Q: The target is a protease inhibitor I9 family protein from Bacillaceae: MPTIYVDPLITMNTNEEITLIIHFRTLPAHAAVAIAKSSGYSLSQEKAEQEVEASHLRFRRDVQRFLSEVGIPFKINHIYKTVFNGVSLSIQGNKIPVLLQSPEIAAIYANKEFKINPPYLQY

The starting antibody Fv, numbered sequentially along each chain, is: VH: EVQLVQSGPEVKKPGASIKVSCRASGYTFTDYAITWVRQAPGQGLEWMGWILVLFGRTNSAQKFQGRVTMTTDTSTSTAYMEVRSLRSDDTAVYYCARHPWYVTSYEYFEYWGQGTLVTVSS VL: DIVMTQSPLSLPVTLGQPASISCRSSRGLLDYNGRSDLNWFQQRPGQSPRRLIHNASNRDSGVPDRFSGSGSRTDFTLKISRVEAEDVGVYYCMQDLSTTYTFGQGTKVEIK

This is the structural model for those sequences.
Amino acid sequence: MPTIYVDPLITMNTNEEITLIIHFRTLPAHAAVAIAKSSGYSLSQEKAEQEVEASHLRFRRDVQRFLSEVGIPFKINHIYKTVFNGVSLSIQGNKIPVLLQSPEIAAIYANKEFKINPPYLQY
Amino acid sequence: EVQLVQSGPEVKKPGASIKVSCRASGYTFTDYAITWVRQAPGQGLEWMGWILVLFGRTNSAQKFQGRVTMTTDTSTSTAYMEVRSLRSDDTAVYYCARHPWYVTSYEYFEYWGQGTLVTVSS
Amino acid sequence: DIVMTQSPLSLPVTLGQPASISCRSSRGLLDYNGRSDLNWFQQRPGQSPRRLIHNASNRDSGVPDRFSGSGSRTDFTLKISRVEAEDVGVYYCMQDLSTTYTFGQGTKVEIK
């Protein structure tokens, strides 16, 4: 299982609703294209965008499997595909470990302005 | 202190099965994953699979799918790995290792069992 | 699966001299956080593996500073600045970028 980064500001020992900024392992298309080029191969913008769409379909399947089917309430507030690839999602804090079973998740951050700009935007 | 203690060496005949145990102590067993790795004599390390202990969810290398089963018993803090339909090329030392599946810092510790020699011979 | 290729597979060294081991992956190992998901393991004779380096260049706690990792994307190097007798063993690179981990073939370091 690839290791998931969890922002230490997130409190998991609560039954209160927490809004998470979830970053997917699948990079946004522009970042994926840039990294492919620097790695010595080409990746079309269109193919990279298809991978972004596929990542959201897989994540939707994951939340259905891990959350909906076991009766855990959640809400996807926003979907992001350009500045970063991921979602804003609200869930009870003590249910976050169940969500982290999704292999699509690279990192989760507290819902704060300075956390919306992931590290790969600095390439 | 974190420890992973594995079951002792075993000799098996082809066609049998083997179940290796890995008893964990010194940490909350359900907070981590257990990874299984094997090493044939004179050969390199080969990843077999992992289990997310809290959920019982597994993933394994393609070559082992269908004949390897990983389980846990949380009441005894013990992970198990079973290989069915043993062949002579399954002769190896089998290791368990603990690793996190999520972190709040990129500094973390890794711990290994002592290994279990399984010999498959006619 | 991501293929990990080490060279050399056998590395005879002289005590006190440097040693260098290469590892190449079949795809880039850069993760979301800008880190390369490449690990180096040491296995001394008769012992369990021990991780030396994680994220390509970060030494694990308790690992001597004569060990260093470098590299990026697909090309990685483990260096031992001055080989000691206790450094004899087999060294493996391993990727944990994907949910299916893979090891390199190993490099046997021995004193000549």

A: All structures and outcomes here are computed predictions, with no experiment behind them.

Q: What does light Tyr32Pro/Ser98Gly do?

A: Light Tyr32, in CDR-L1, rests against target His23, Leu27, Ala106 and Tyr120, while light Ser98, in CDR-L3, grazes target Pro2. The pair is predicted to be neutral, so the parent sequence stays. Proline meets target Arg25, Leu27 and Ala106, perhaps replacing enough of the ring's packing, and glycine makes little contact.

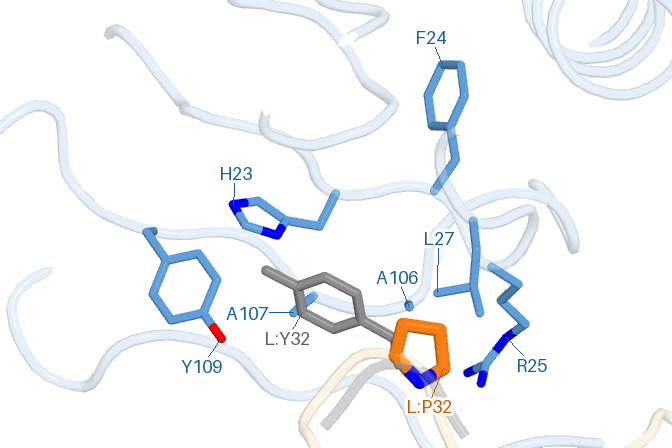
Light Tyr32Pro near target His23, Arg25 and Leu27, with the old side chain gray, the new one orange and target residues blue. These views use one predicted model apiece and draw its polar contacts as dashes; the discussion ignores those that don't recur across predictions.

Q: And light Tyr32Gln alone?

A: Replacing the same ring this way ranks worse. Glutamine touches target Arg25, Leu27 and Ala106 just as proline does, so the contacts don't explain the difference.

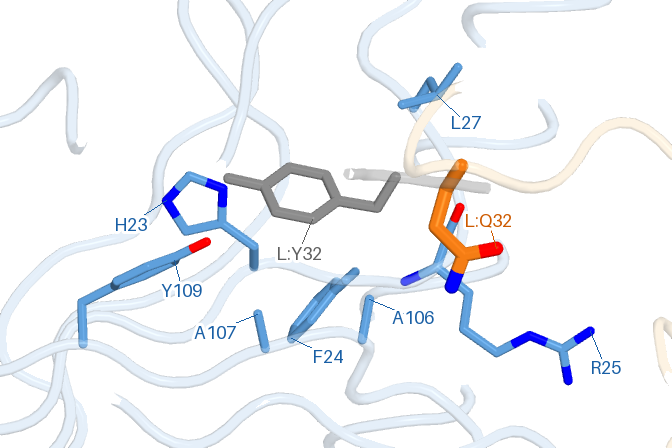
Light Tyr32Gln near target Arg25, Leu27 and Ala106.

Q: How about heavy Thr104Ile, in CDR-H3?

A: The threonine lies against target Val6 and Pro8. This mutant scores far below the parent sequence and cannot be placed reliably on the target. The site may need the smaller side chain or its hydroxyl.

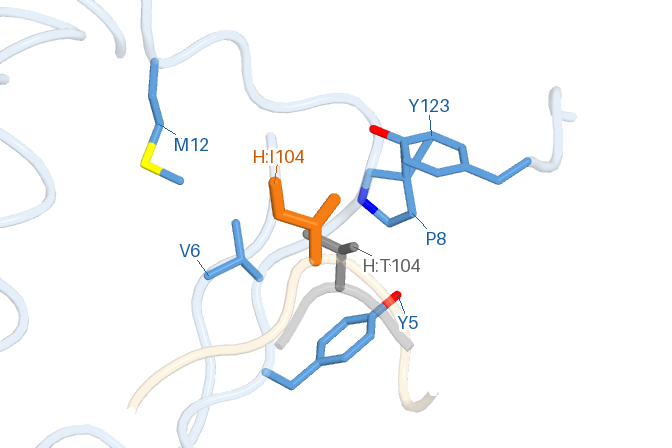
Heavy Thr104Ile beside target Val6 and Pro8.

Q: What happens with light Asn33Tyr?

A: This CDR-L1 asparagine only brushes target Tyr5, Tyr109 and Pro119. The mutation is predicted to be very harmful. No dependable binding mode emerges, possibly because a large ring has no room there.

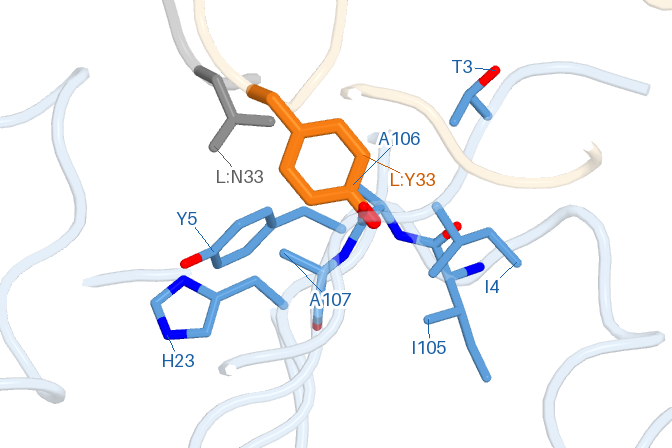
Light Asn33Tyr, overlaid on the parent's pose, near target Tyr5 and His23.

Q: And light Tyr101Phe, in CDR-L3?

A: The tyrosine packs against target Met1 and hydrogen-bonds to its backbone. Phenylalanine is expected to hurt, and the modelled complex becomes uncertain. Only the hydroxyl is removed, which suggests that the polar contact matters.

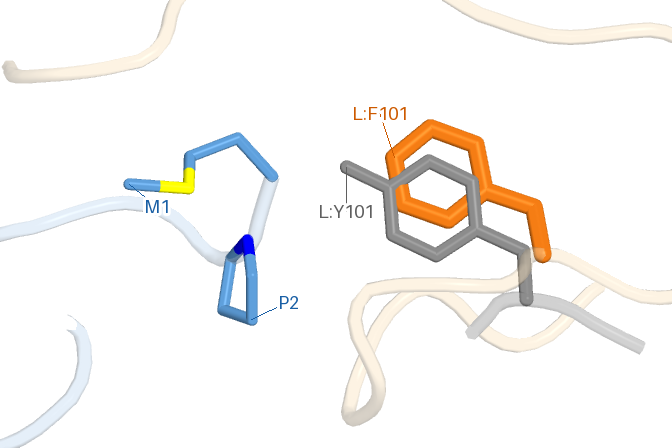
Light Tyr101Phe beside target Met1 and Pro2.

Q: What about heavy Pro100Tyr?

A: This CDR-H3 proline scarcely reaches target Thr3. The mutant ranks far worse, with no trustworthy structure to inspect. Proline restricts the backbone, so it may shape the loop for the residues that follow.

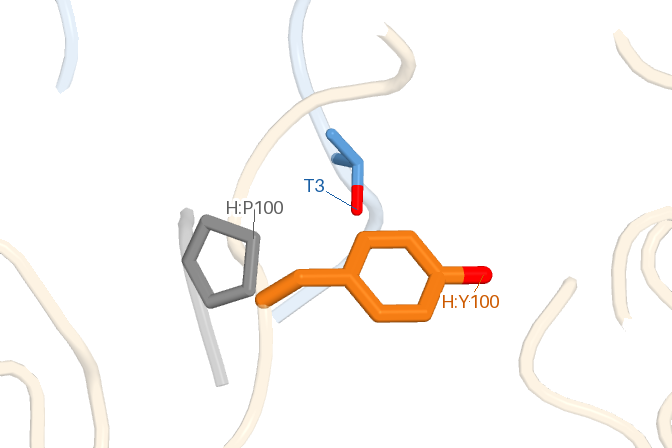
Heavy Pro100Tyr, overlaid on the parent's pose, near target Thr3.

Q: How does heavy Val103Tyr/Thr104Val fare?

A: Heavy Val103 touches target Thr3 and pairs, backbone to backbone, with target Ile4 and Val6. Heavy Thr104 covers target Val6 and Pro8. The combination is predicted to be strongly deleterious, and its placement is unresolved. Added bulk or the lost hydroxyl could upset the strand-like pairing, but neither mutation can be singled out.

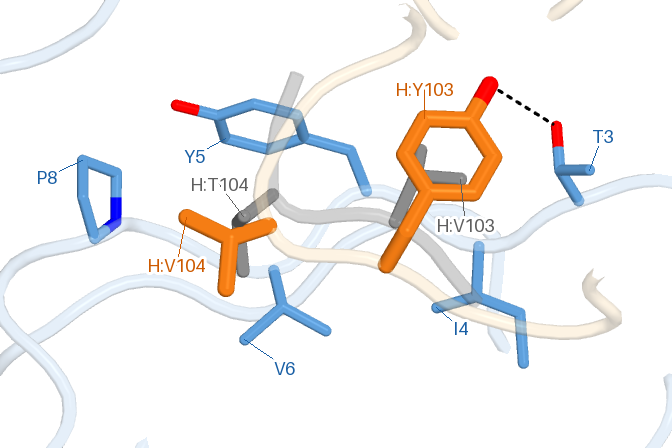
Heavy Val103Tyr/Thr104Val along target Thr3, Ile4, Val6 and Pro8.

Q: And heavy His99Lys/Val103Thr?

A: Heavy His99, in CDR-H3, skims target Met1, and the valine pairs with the target as before. These mutations are predicted to be harmless, but bring no gain and are not kept. Lysine remains marginal, and light Thr99 loses target Pro2. Threonine preserves the valine's packing and backbone bonds, probably because their branched shapes are so alike.

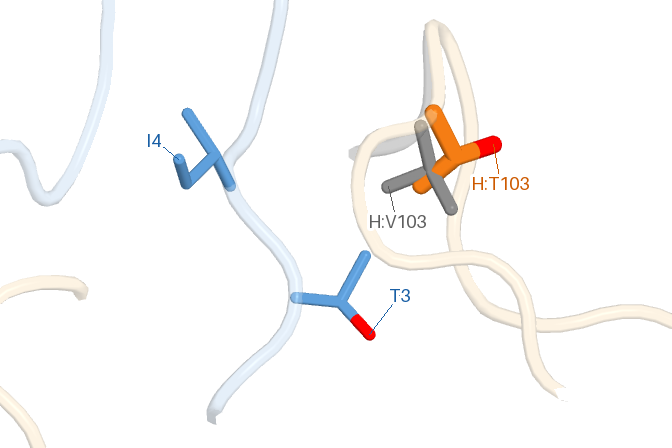
Heavy Val103Thr beside target Thr3 and Ile4.

Q: What does light Tyr101Glu do?

A: It replaces the tyrosine that packs and hydrogen-bonds at target Met1. The mutant ranks better and becomes the parent sequence. Glutamate keeps both interactions, while light Asp96 also reaches Met1 and heavy Phe55 adds target Pro97. A carboxylate may suit the positively charged amino terminus, and it offers hydrogen bonding that phenylalanine cannot.

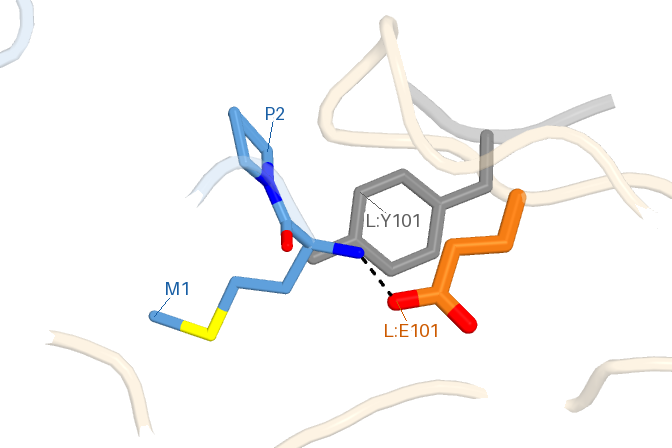
Light Tyr101Glu beside target Met1 and Pro2.

Q: What about light Asp37Tyr?

A: This CDR-L1 aspartate has no consistent contact with the target. The mutation is predicted to be beneficial and is carried forward. Tyrosine reaches target Pro2 and hydrogen-bonds to target Arg25, which also gains a salt bridge with light Asp31, although light Asp96 leaves target Met1. The longer side chain seems to span a gap.

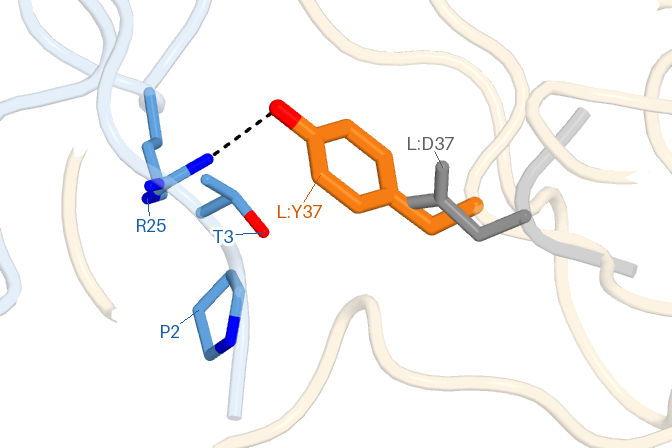
Light Asp37Tyr near target Pro2, Thr3 and Arg25.

Q: And heavy Val103Leu with light Leu97Val?

A: The heavy valine lies along target Thr3, Ile4 and Val6, and the CDR-L3 leucine grazes target Pro2. This mutant scores far below the parent sequence. Both replacements keep those contacts, and light framework Arg73 adds target Tyr41, so the contacts leave the drop unexplained.

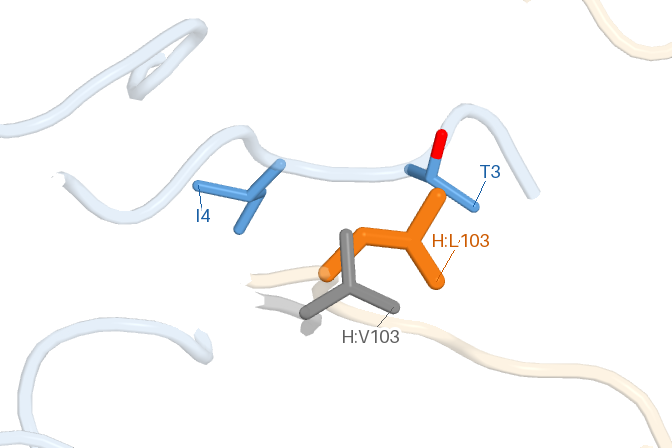
Heavy Val103Leu beside target Thr3 and Ile4.

Q: How does heavy Pro100Leu do?

A: The proline again makes only glancing contact with target Thr3. Leucine is expected to hurt badly, and no convincing complex results. Since tyrosine fares similarly, proline's compactness or rigidity probably matters.

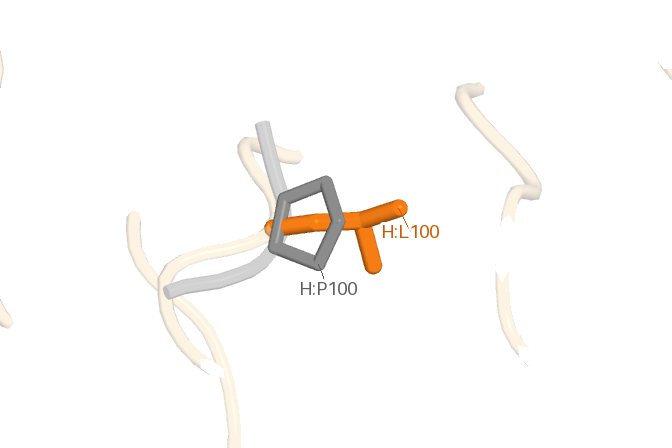
Heavy Pro100Leu, with no target residue close enough to draw.

Q: What happens with light Tyr37Ile?

A: The tyrosine touches target Pro2 and bonds to target Arg25. Isoleucine ranks worse, so tyrosine stays. The new residue makes no lasting contact, and the salt bridge from light Asp31 disappears, despite some new bonds elsewhere. Isoleucine presumably lacks the reach and the polar tip.

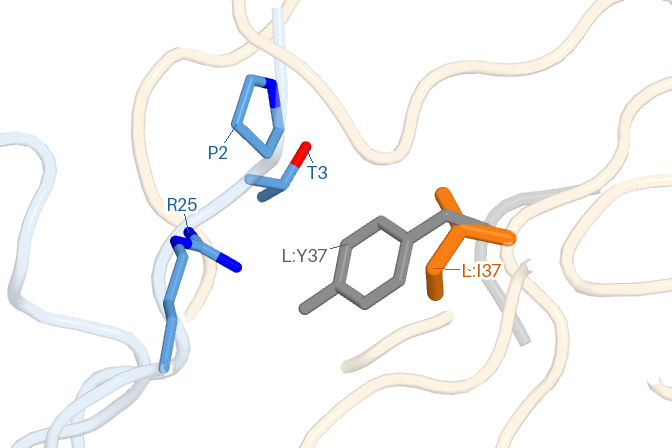
Light Tyr37Ile near target Pro2, Thr3 and Arg25.

Q: And heavy Phe55Ser/Tyr102Glu?

A: Heavy Phe55, in CDR-H2, covers target Pro97, Val98 and Gln101. Heavy Tyr102, in CDR-H3, nestles among target Ile4, Val6, Met12 and Leu100. The pair is predicted to be very harmful, leaving no reliable pose. Smaller polar residues likely suit these mostly hydrophobic patches poorly, though their separate effects are unknown.

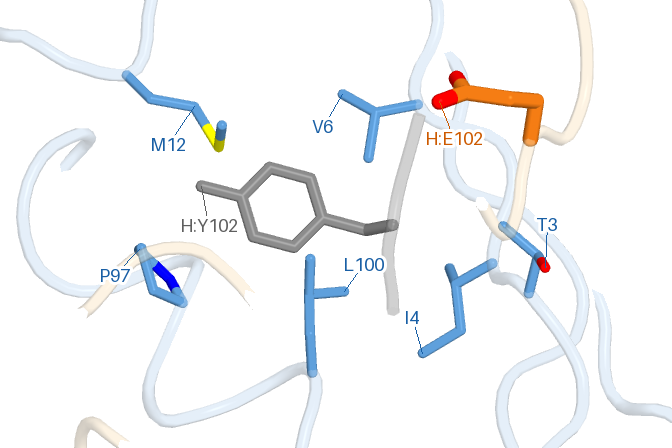
Heavy Tyr102Glu, overlaid on the parent's pose, among target Ile4, Val6, Met12 and Leu100.

Q: What about light Tyr32Gln/Leu97Tyr?

A: Light Tyr32 now rests on target His23 and Leu27, and light Leu97 hardly meets target Pro2. The mutant scores above the parent sequence and replaces it. Glutamine lies against target His23, Pro28 and Asn85 and bonds to the backbones of target Phe24 and Asn85. The new tyrosine packs against target Arg25 and bonds to it through its own backbone.

Light Asn33 gains hydrogen bonds to target His23 and Tyr109, and the heavy Pro100 backbone bonds to target Thr3, while light Asp31 loses its salt bridge. Glutamine alone ranks worse in the starting sequence, so its fit may depend on light Tyr97 or the mutations already kept.

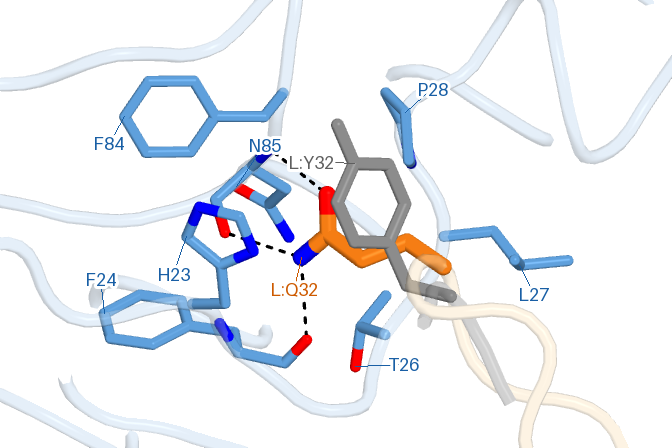
Light Tyr32Gln among target His23, Phe24, Pro28 and Asn85.

Q: And light Gln32Tyr/Tyr97Ala?

A: This replaces the glutamine bonded to target Phe24 and Asn85 and the tyrosine on target Arg25. It is predicted to be deleterious and is not kept. The restored tyrosine touches target Leu27 and Pro28 without those bonds, and alanine only brushes target Pro2. Light Asn33 and heavy Pro100 lose their bonds to target His23 and Thr3, respectively, suggesting that the replaced pair supports a wider network.

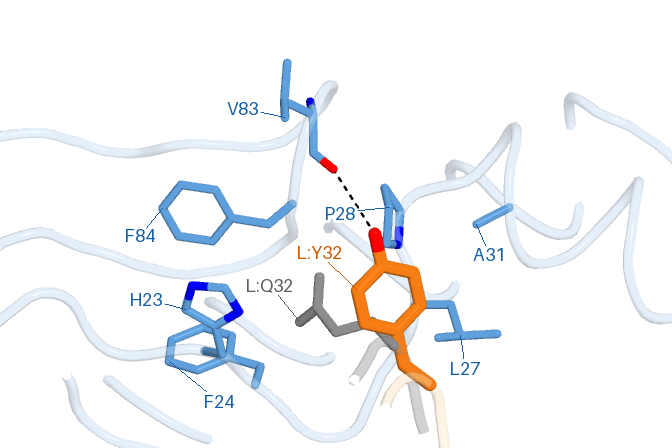
Light Gln32Tyr near target Phe24, Leu27 and Pro28.

Q: Which design is best overall?

A: Light Tyr32Gln/Asp37Tyr/Leu97Tyr/Tyr101Glu, with the heavy chain unchanged, ranks far better than the start and has a confidently predicted interface. Its sequence is: VH: EVQLVQSGPEVKKPGASIKVSCRASGYTFTDYAITWVRQAPGQGLEWMGWILVLFGRTNSAQKFQGRVTMTTDTSTSTAYMEVRSLRSDDTAVYYCARHPWYVTSYEYFEYWGQGTLVTVSS VL: DIVMTQSPLSLPVTLGQPASISCRSSRGLLDQNGRSYLNWFQQRPGQSPRRLIHNASNRDSGVPDRFSGSGSRTDFTLKISRVEAEDVGVYYCMQDYSTTETFGQGTKVEIK

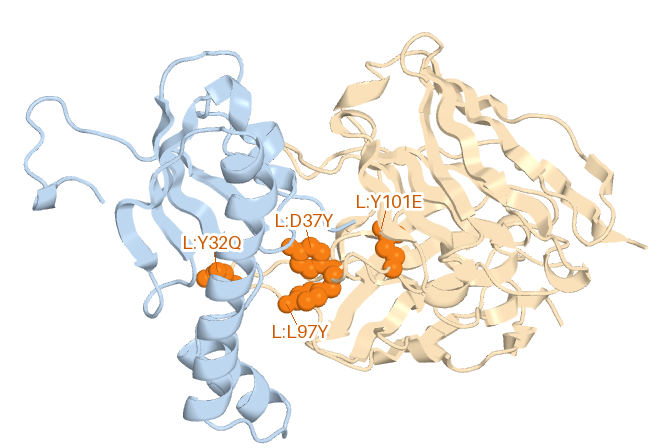
The whole final complex, with the target pale blue, the binder pale orange and side chains that differ from the start as orange spheres.

Q: What does this target want from a binder?

A: The predictions favor a CDR-H3 whose backbone pairs with target Ile4 and Val6 through heavy Trp101 and Val103. Around it, they favor aromatic cover of hydrophobic surface: heavy Trp101 and Tyr102 over target Leu100 and its neighbors, and heavy Phe55 over target Pro97 and Val98. They also favor keeping heavy Pro100 and Thr104, with a small branched residue at heavy position 103.

In the light chain, they favor Glu101 bonding to the backbone of target Met1, Tyr37 and Tyr97 against target Arg25, and, in that setting, Gln32 and Asn33 hydrogen-bonding around target His23 and Phe24.

They argue against extra bulk at heavy positions 100 and 104 or light position 33, and against purely nonpolar replacements at light positions 37 and 101. Enlarging heavy Val103 or removing the rings of heavy Phe55 and Tyr102 also looks unfavorable, although that evidence comes only from paired mutations.